Target, transcription elongation factor GreAB from Rhodocyclales: MLPQITLTTFDYERLHALLDSPAARGVAVADVLAEELDRAELLEPSELPADVVSMNSRLRFVFDPEPEVYEYTLSWPRDAGLDDGPRLSVFTPIGAALLGLRVGDTIDWTVPSGKSVRLRVTELLWQPESNGEDLGR

Starting binder: GPTEEELDAEEVALERRGWELAAKYGMLRIFIKFTEGDVERAKATQEELEELRRQRREVEREMRELERRVAAYEAKRAAQ

Here is the predicted structure of the unmutated complex.
Amino acid sequence: MLPQITLTTFDYERLHALLDSPAARGVAVADVLAEELDRAELLEPSELPADVVSMNSRLRFVFDPEPEVYEYTLSWPRDAGLDDGPRLSVFTPIGAALLGLRVGDTIDWTVPSGKSVRLRVTELLWQPESNGEDLGR
Amino acid sequence: GPTEEELDAEEVALERRGWELAAKYGMLRIFIKFTEGDVERAKATQEELEELRRQRREVEREMRELERRVAAYEAKRAAQ
């Protein structure tokens, strides 16, 4: 049973529009995101807990038991570049898996070598909803 | 000259290709860390990352050309 994720109504609507776009057809992760959206708990942006990974959040995660720490901003596909920059598209398997998780949440993962690891969100460094961009006041 | 439908289809195809390249690049730059201690796999992965950047530059060039063609199409319609 896949865990329920938490999304804002704002992110839900934009993700839904993205998945309906002609360009999204044929992108491998689209079906995964569609299923996550179907089962998501929806909250208003002002109600989102501060430890939930939302679109444009900056976070850290690891693949237990490996020691490497990854740090990225979860980004819309249009904003993610092909560089060593800080952005990871939500249209990646890892990006889709991170969306709507809370700090401390884990997901079992198989890396390309076949090794089993656990993706674990360790920190949420910046969340739009908590940091003054979200509330529209 | 191209139809509005043909220009729209080209734009969709280029946008999708750009998204697919960015997705593959993002995954590979994360997974390259799992190749430590395997010099040949690390080298192959780095070469693939460089090839993806080259393909992205090609998509960007094609998108800029398409934007010019769309602007020309729209200018002709506005003049009618």
């Amino acid at each position: 049973m896949l865990p329920q994720i938490t999304l804002t109504t704002f992110d839900y609507e934009r993700l839904h529009a993205l998945l309906d776009s002609p360009a999204a057809r044929g992108v491998a992760v689209a079906d995964v995101l569609a299923e996550e959206l179907d089962r998501a708990e929806l909250l208003e942006p002002s109600e989102l807990p501060a430890d939930v990974v939302s679109m444009n959040s900056r976070l850290r995660f690891v693949f237990d038991p490996e020691p490497e720490v990854y740090e990225y901003t979860l980004s819309w596909p249009r904003d993610a570049g092909l560089d060593d920059g800080p952005r990871l598209s939500v249209f990646t398997p890892i990006g889709a898996a991170l969306l709507g998780l809370r700090v401390g949440d884990t997901i079992d993962w198989t890396v390309p070598s076949g090794k089993s690891v656990r993706l674990r969100v360790t920190e949420l460094l910046w969340q739009p909803e908590s940091n003054g961009e979200d509330l529209g006041r | 000259g191209p139809t509005e439908e043909e220009l729209d289809a080209e734009e969709v195809a280029l946008e999708r290709r750009g998204w697919e390249l960015a997705a593959k690049y993002g995954m590979l730059r994360i997974f390259i860390k799992f190749t430590e201690g395997d010099v040949e796999r690390a080298k192959a992965t780095q070469e693939e990352l460089e090839e993806l950047r080259r393909q992205r530059r090609e998509v960007e060039r094609e998108m800029r050309e398409l934007e010019r063609r769309v602007a020309a199409y729209e200018a002709k319609r506005a003049a009618q």

The binder lays its first helix across the target. The earlier turns meet target L18, P22 to R25, P77, R78 and F91, while the later ones meet a largely hydrophobic surface formed by target F63, Y70, Y72, L88, I94 and V111. The second helix passes the target loop around L82 and D84.

Every structure and binding effect described here is computed, not measured. Each trial makes substitutions in the parent, meaning the best design so far.

## Trial 1: W19Y

How does W19Y affect the binder compared with its parent? It probably matches the parent. Binder W19, in the first helix, lies against target L18, A23, A24, P77 and F91. Tyrosine loses L18, reaches V27 and keeps the rest, suggesting that a smaller aromatic ring can cover this patch. The parent stays.

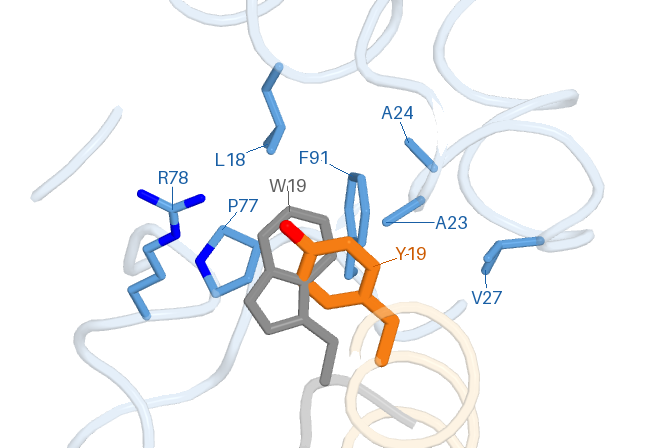
W19Y near target L18, V27, P77 and F91, with the old side chain gray, the new one orange and target residues blue. Dashes in these pictures mark polar contacts in a single prediction; the discussion ignores those that don't recur across predictions.

## Trial 2: R53K

Does R53K disrupt association with the target? No, predicted association is about the same. Arginine, on the binder's second helix, donates a hydrogen bond to the backbone of target L82, whereas lysine only grazes L82 and D84. That bond appears dispensable, and the parent is kept.

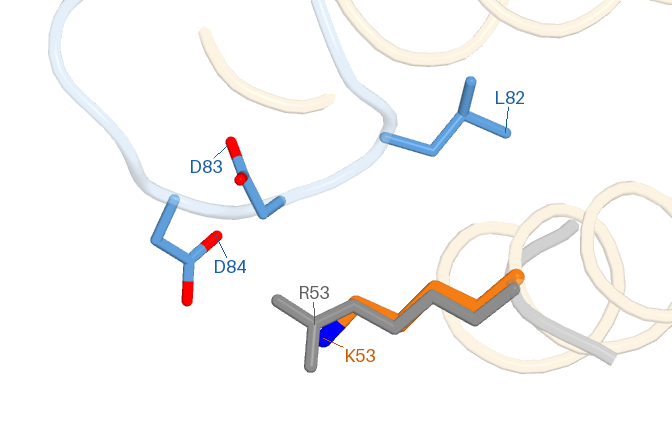
R53K beside target L82, D83 and D84.

## Trial 3: I30L

Does the I30L variant bind less well than the parent? Yes, it is predicted to bind far less well. Binder I30 nestles among target F63, Y70, Y72, L88 and I94. Leucine loses F63 and L88, along with the backbone hydrogen bond to Y70, and nearby binder contacts rearrange. These side chains are isomers, so the likely issue is shape: isoleucine branches closer to the backbone and seems to fit the hollow better. I30 stays.

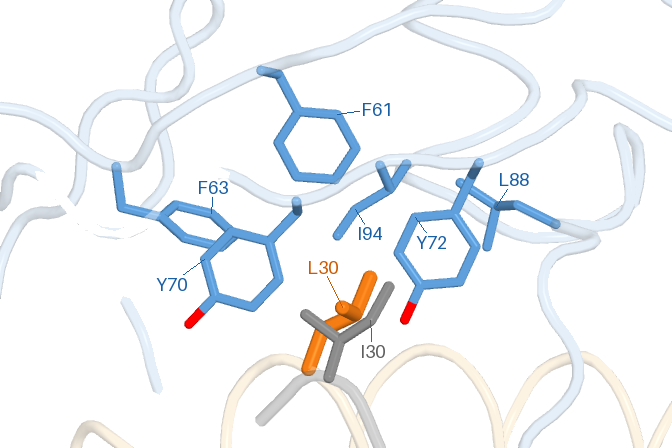
I30L among target F63, Y70, Y72, L88 and I94.

## Trial 4: R29Y and F31V

How do R29Y and F31V together affect the binder? The variant probably falls far below the parent and is dropped. Binder R29 hydrogen-bonds to target Y72 and the backbone of D83 and G85, while binder F31 covers target I94, V111 and P112. The variant cannot be placed reliably on the target. Losing arginine's hydrogen bonds, shrinking the hydrophobic side chain, or both could be responsible.

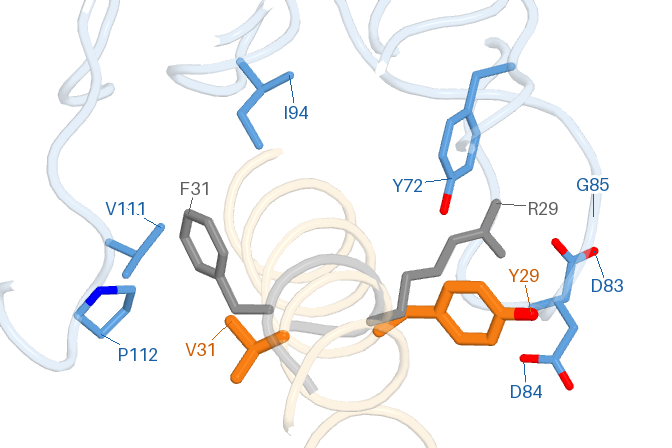
R29Y and F31V overlaid on the parent's pose, near target Y72, D84, I94 and V111.

## Trial 5: A22S and Y25F

Do A22S and Y25F disrupt association? No, it is expected to change little. Binder position 22 only brushes target A80 and L82, with serine also grazing T92. Phenylalanine at binder position 25 still rests against target L82 and D83 but lacks the hydroxyl that bonded to D84. The salt bridge from binder E15 to target R78 also goes. Neither polar link looks essential, and the parent stays.

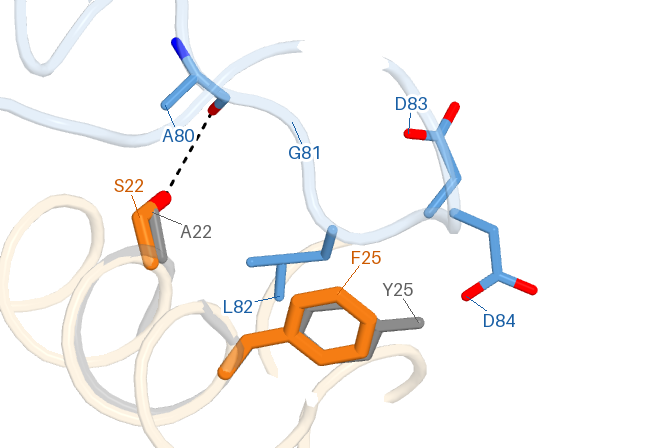
Y25F and A22S beside target A80, L82, D83 and D84.

## Trial 6: E15P and L21E

Does the variant with E15P and L21E bind less well? Yes, predicted binding is far poorer. In the parent, E15 touches target A23 and pairs with R78, while L21 hardly reaches target L82. No dependable binding arrangement emerges for the variant. Proline lacks the backbone NH that a helix needs, making it a plausible cause, but the new glutamate cannot be excluded. Neither is kept.

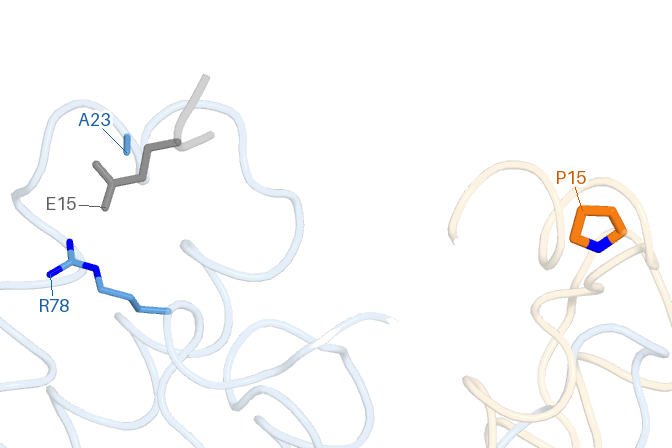
E15P overlaid on the parent's pose, near target A23 and R78.

## Trial 7: W19R

How does W19R compare with the parent? It probably performs far worse. Tryptophan's contacts with target L18, A23, A24, P77 and F91 give way to a complex too uncertain to interpret. Since tyrosine is tolerated, the likely problem is a flexible, charged side chain replacing a ring on a nonpolar patch, close to the positive target R78. W19 stays.

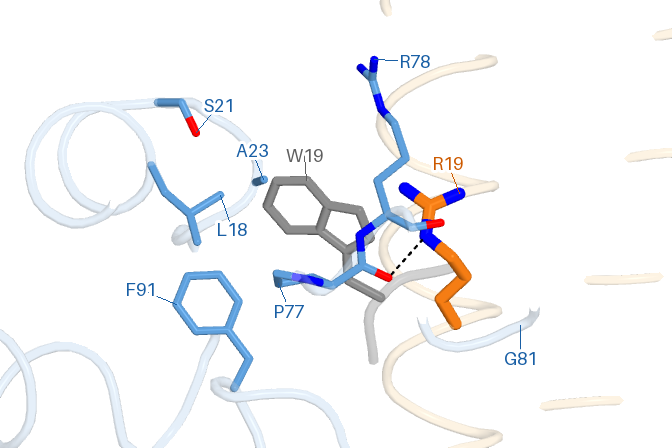
W19R near target L18, A23, P77, R78 and F91.

## Trial 8: G26T and F31Y

Do G26T and F31Y disrupt association? No, they are predicted to promote it. Binder G26 scarcely reaches target L88, whereas threonine sits against both L88 and Y72. Tyrosine at binder position 31 keeps the ring contacts with target I94, V111 and P112 and adds a hydrogen bond to W109. Binder W19, Y25 and R29 give up some contact.

Filling the space beside glycine and adding a polar bond could each help, and this trial cannot divide the credit. The variant becomes the parent.

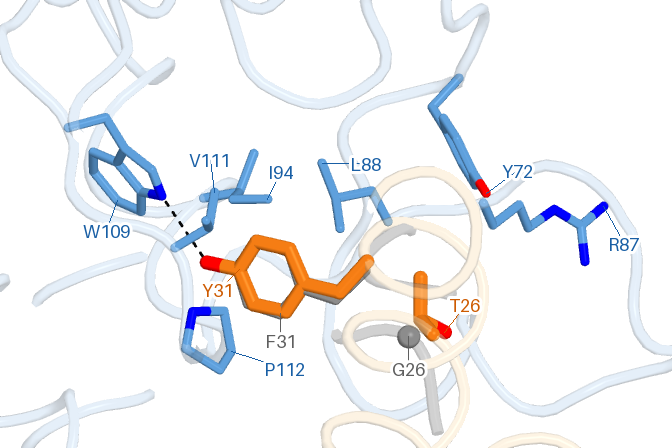
F31Y and G26T near target Y72, L88, W109, V111 and P112.

## Trial 9: R16L and F34L

Does the variant with R16L and F34L bind less well? Yes, its modelled binding is weaker. Binder R16 hydrogen-bonds to the backbone of target P22, A23 and R25, while leucine merely touches A23. At binder position 34, leucine keeps target F63 and E66 but loses V111. Either loss could outweigh the new bonds from binder Y25 and R29 to target D84. The parent stays.

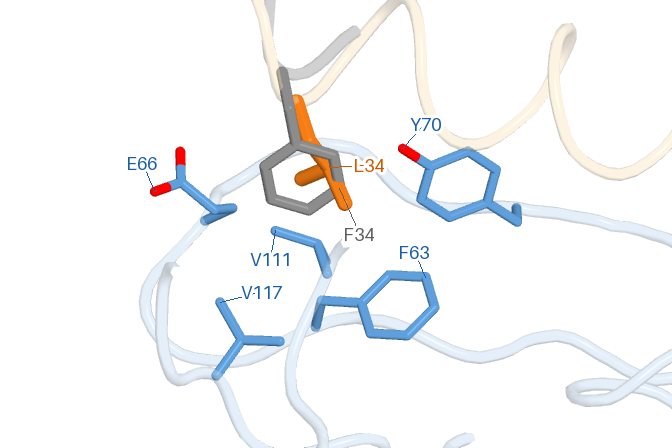
F34L near target F63, E66, Y70, V111 and V117.

## Trial 10: R56L

How does R56L affect the binder? It probably outperforms the parent. In that parent, R56 on the second helix forms a salt bridge with target D84. Leucine makes no lasting target contact, and the bridge from binder R53 to D84 disappears too.

Along the first helix, W19 regains target A24, K33 bonds to the backbone of target V69, and the backbone bond to target Y70 passes from I30 to F34. Releasing D84 may let this helix settle better, though the contacts do not clearly explain the gain. This variant is the new parent.

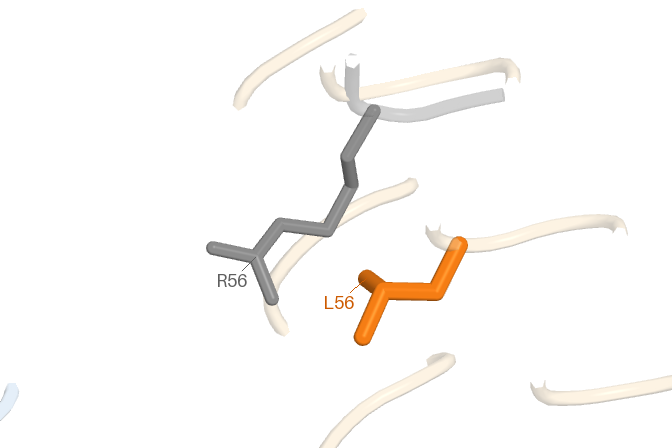
R56L with the earlier binder overlaid on the new pose, and no target residue near enough to draw.

## Trial 11: R16F and K33L

Do R16F and K33L disrupt association? Yes, the predicted disruption is severe. Binder R16 bonds to the backbone of target P22, A23 and R25, and binder K33 to that of target V69. Neither new side chain can donate a hydrogen bond, and the variant's placement is unreliable. Polar attachments at both ends of the site may be lost, but their separate importance is unresolved. Both substitutions are dropped.

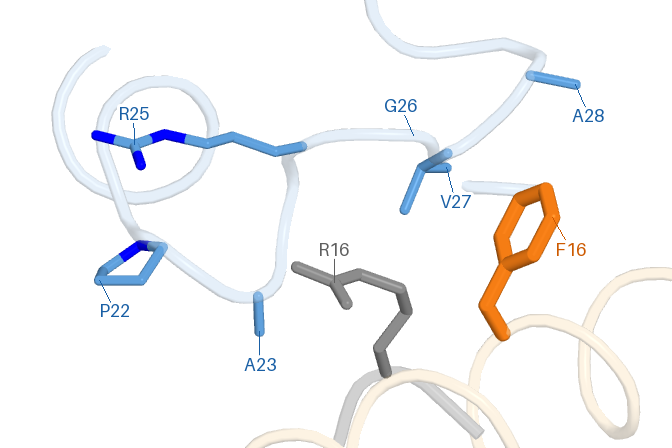
R16F overlaid on the parent's pose, near target P22, A23 and R25.

## Trial 12: W19E

Does the W19E variant bind less well? Yes, it is expected to bind more weakly. Glutamate keeps target P77 and R78 but loses L18, A23, A24 and F91, and binder V12 and E15 also lose contact around target A23. With either charge faring poorly here and tyrosine tolerated, the patch appears to favor an aromatic face. The parent stays.

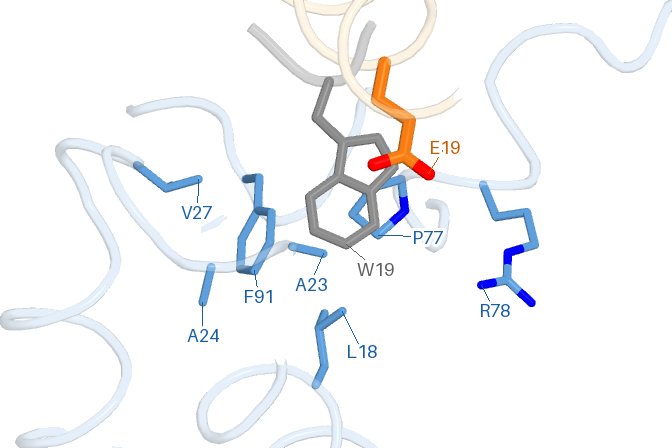
W19E near target L18, A23, P77, R78 and F91.

## Trial 13: F34Y

How does F34Y compare with the parent? The two are probably about level. Both rings lie against target F63, E66, V111 and V117, and the backbone bond to Y70 persists. Tyrosine trades a packing contact with target K115 for a hydrogen bond. The hydroxyl seems to fit without adding much, so F34 stays.

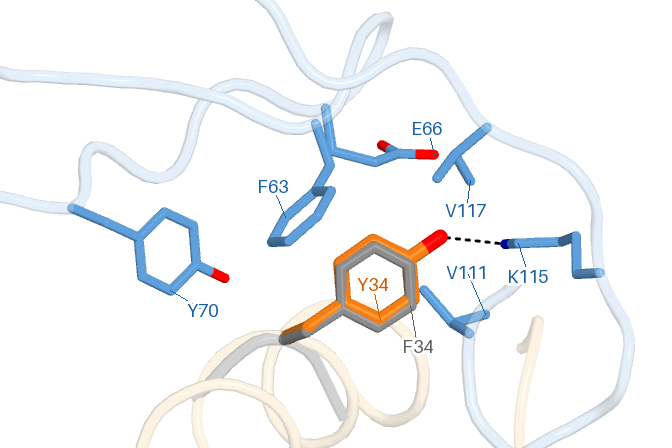
F34Y among target F63, E66, V111, K115 and V117.

## Trial 14: E15M and D38E

Do E15M and D38E disrupt association? No, modelled association is essentially unchanged. Methionine at binder position 15 keeps target A23 but gives up R78, salt bridge included. At position 38, the end of the first helix, either acid pairs with target K115 while lying near the like-charged E66. That balance seems little altered by a longer side chain. The parent is retained.

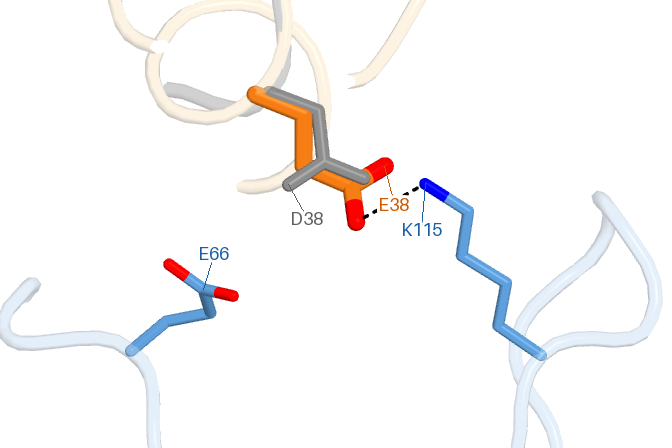
D38E near target E66 and K115.

## Trial 15: E15D

Does the E15D variant bind less well? No, it is predicted to bind about as well. The shorter aspartate loses the salt bridge to target R78 and only skims A23. This single substitution supports the inference that the bridge contributes little. The parent stays.

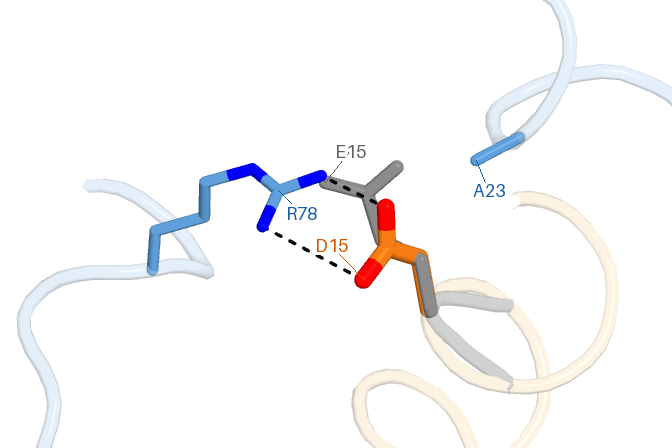
E15D near target A23 and R78.

## Trial 16: R41F

How does R41F affect the binder? It probably underperforms the parent. Binder R41, near the end of the first helix, forms salt bridges with target E66 and E68, whereas phenylalanine finds no stable contact. Binder K33 picks up a bridge to E68, apparently too little to compensate. This acidic loop seems to favor a positive partner, and R41 stays.

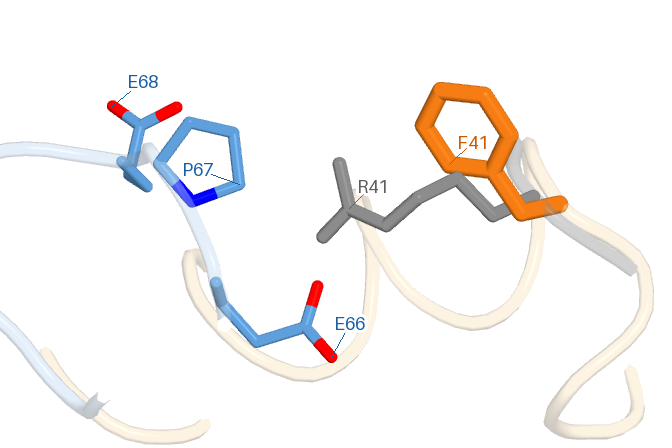
R41F beside target E66, P67 and E68.

## Trial 17: K33Y

Does K33Y disrupt association? Yes, predicted association is much weaker. Tyrosine still lies against target E68 and Y70 but loses lysine's hydrogen bond to the backbone of V69. Binder F34 also loses target K115, and its backbone bond to Y70 returns to I30. A bulky, neutral ring may suit this acidic edge poorly and shift the helix. K33 stays.

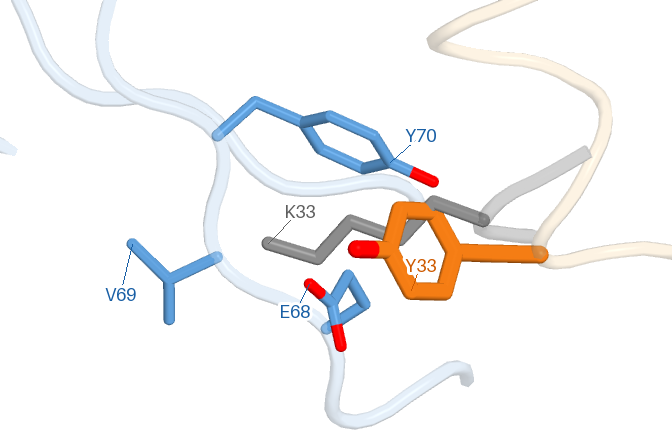
K33Y beside target E68, V69 and Y70.

## The overall best design

The best design comes from trial 10 and carries G26T, F31Y and R56L. It is predicted to bind far better than the starting design, with a confidently modelled interface.

Final binder: GPTEEELDAEEVALERRGWELAAKYTMLRIYIKFTEGDVERAKATQEELEELRRQLREVEREMRELERRVAAYEAKRAAQ

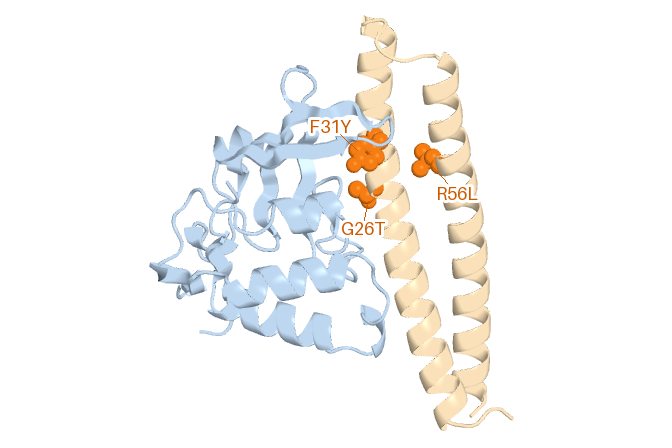
The final complex, with the target pale blue, the binder pale orange and side chains that differ from the start as orange spheres.

## What the target wants

The predictions favor an interface carried by the binder's first helix. Position 19 prefers an aromatic ring, tryptophan or tyrosine, against target P77 and F91. Position 30 prefers isoleucine among target F63, Y70, Y72 and I94. Position 34 accepts phenylalanine or tyrosine. T26 against target Y72 and L88, and Y31 bonding to target W109, are favored as a pair.

Around this core, the predictions favor binder K33 and R41 beside the target's acidic E66 to E68 loop. Binder R16, which bonds to the target backbone, and R29 are prudent to keep, although each is replaced only alongside another substitution. The salt bridge from binder E15 appears optional, and leucine is favored over arginine at position 56 even without a steady target contact.

The changes to avoid are a charge at binder position 19, leucine at 30, tyrosine at 33, phenylalanine at 41 and, more tentatively, proline within the binding helix.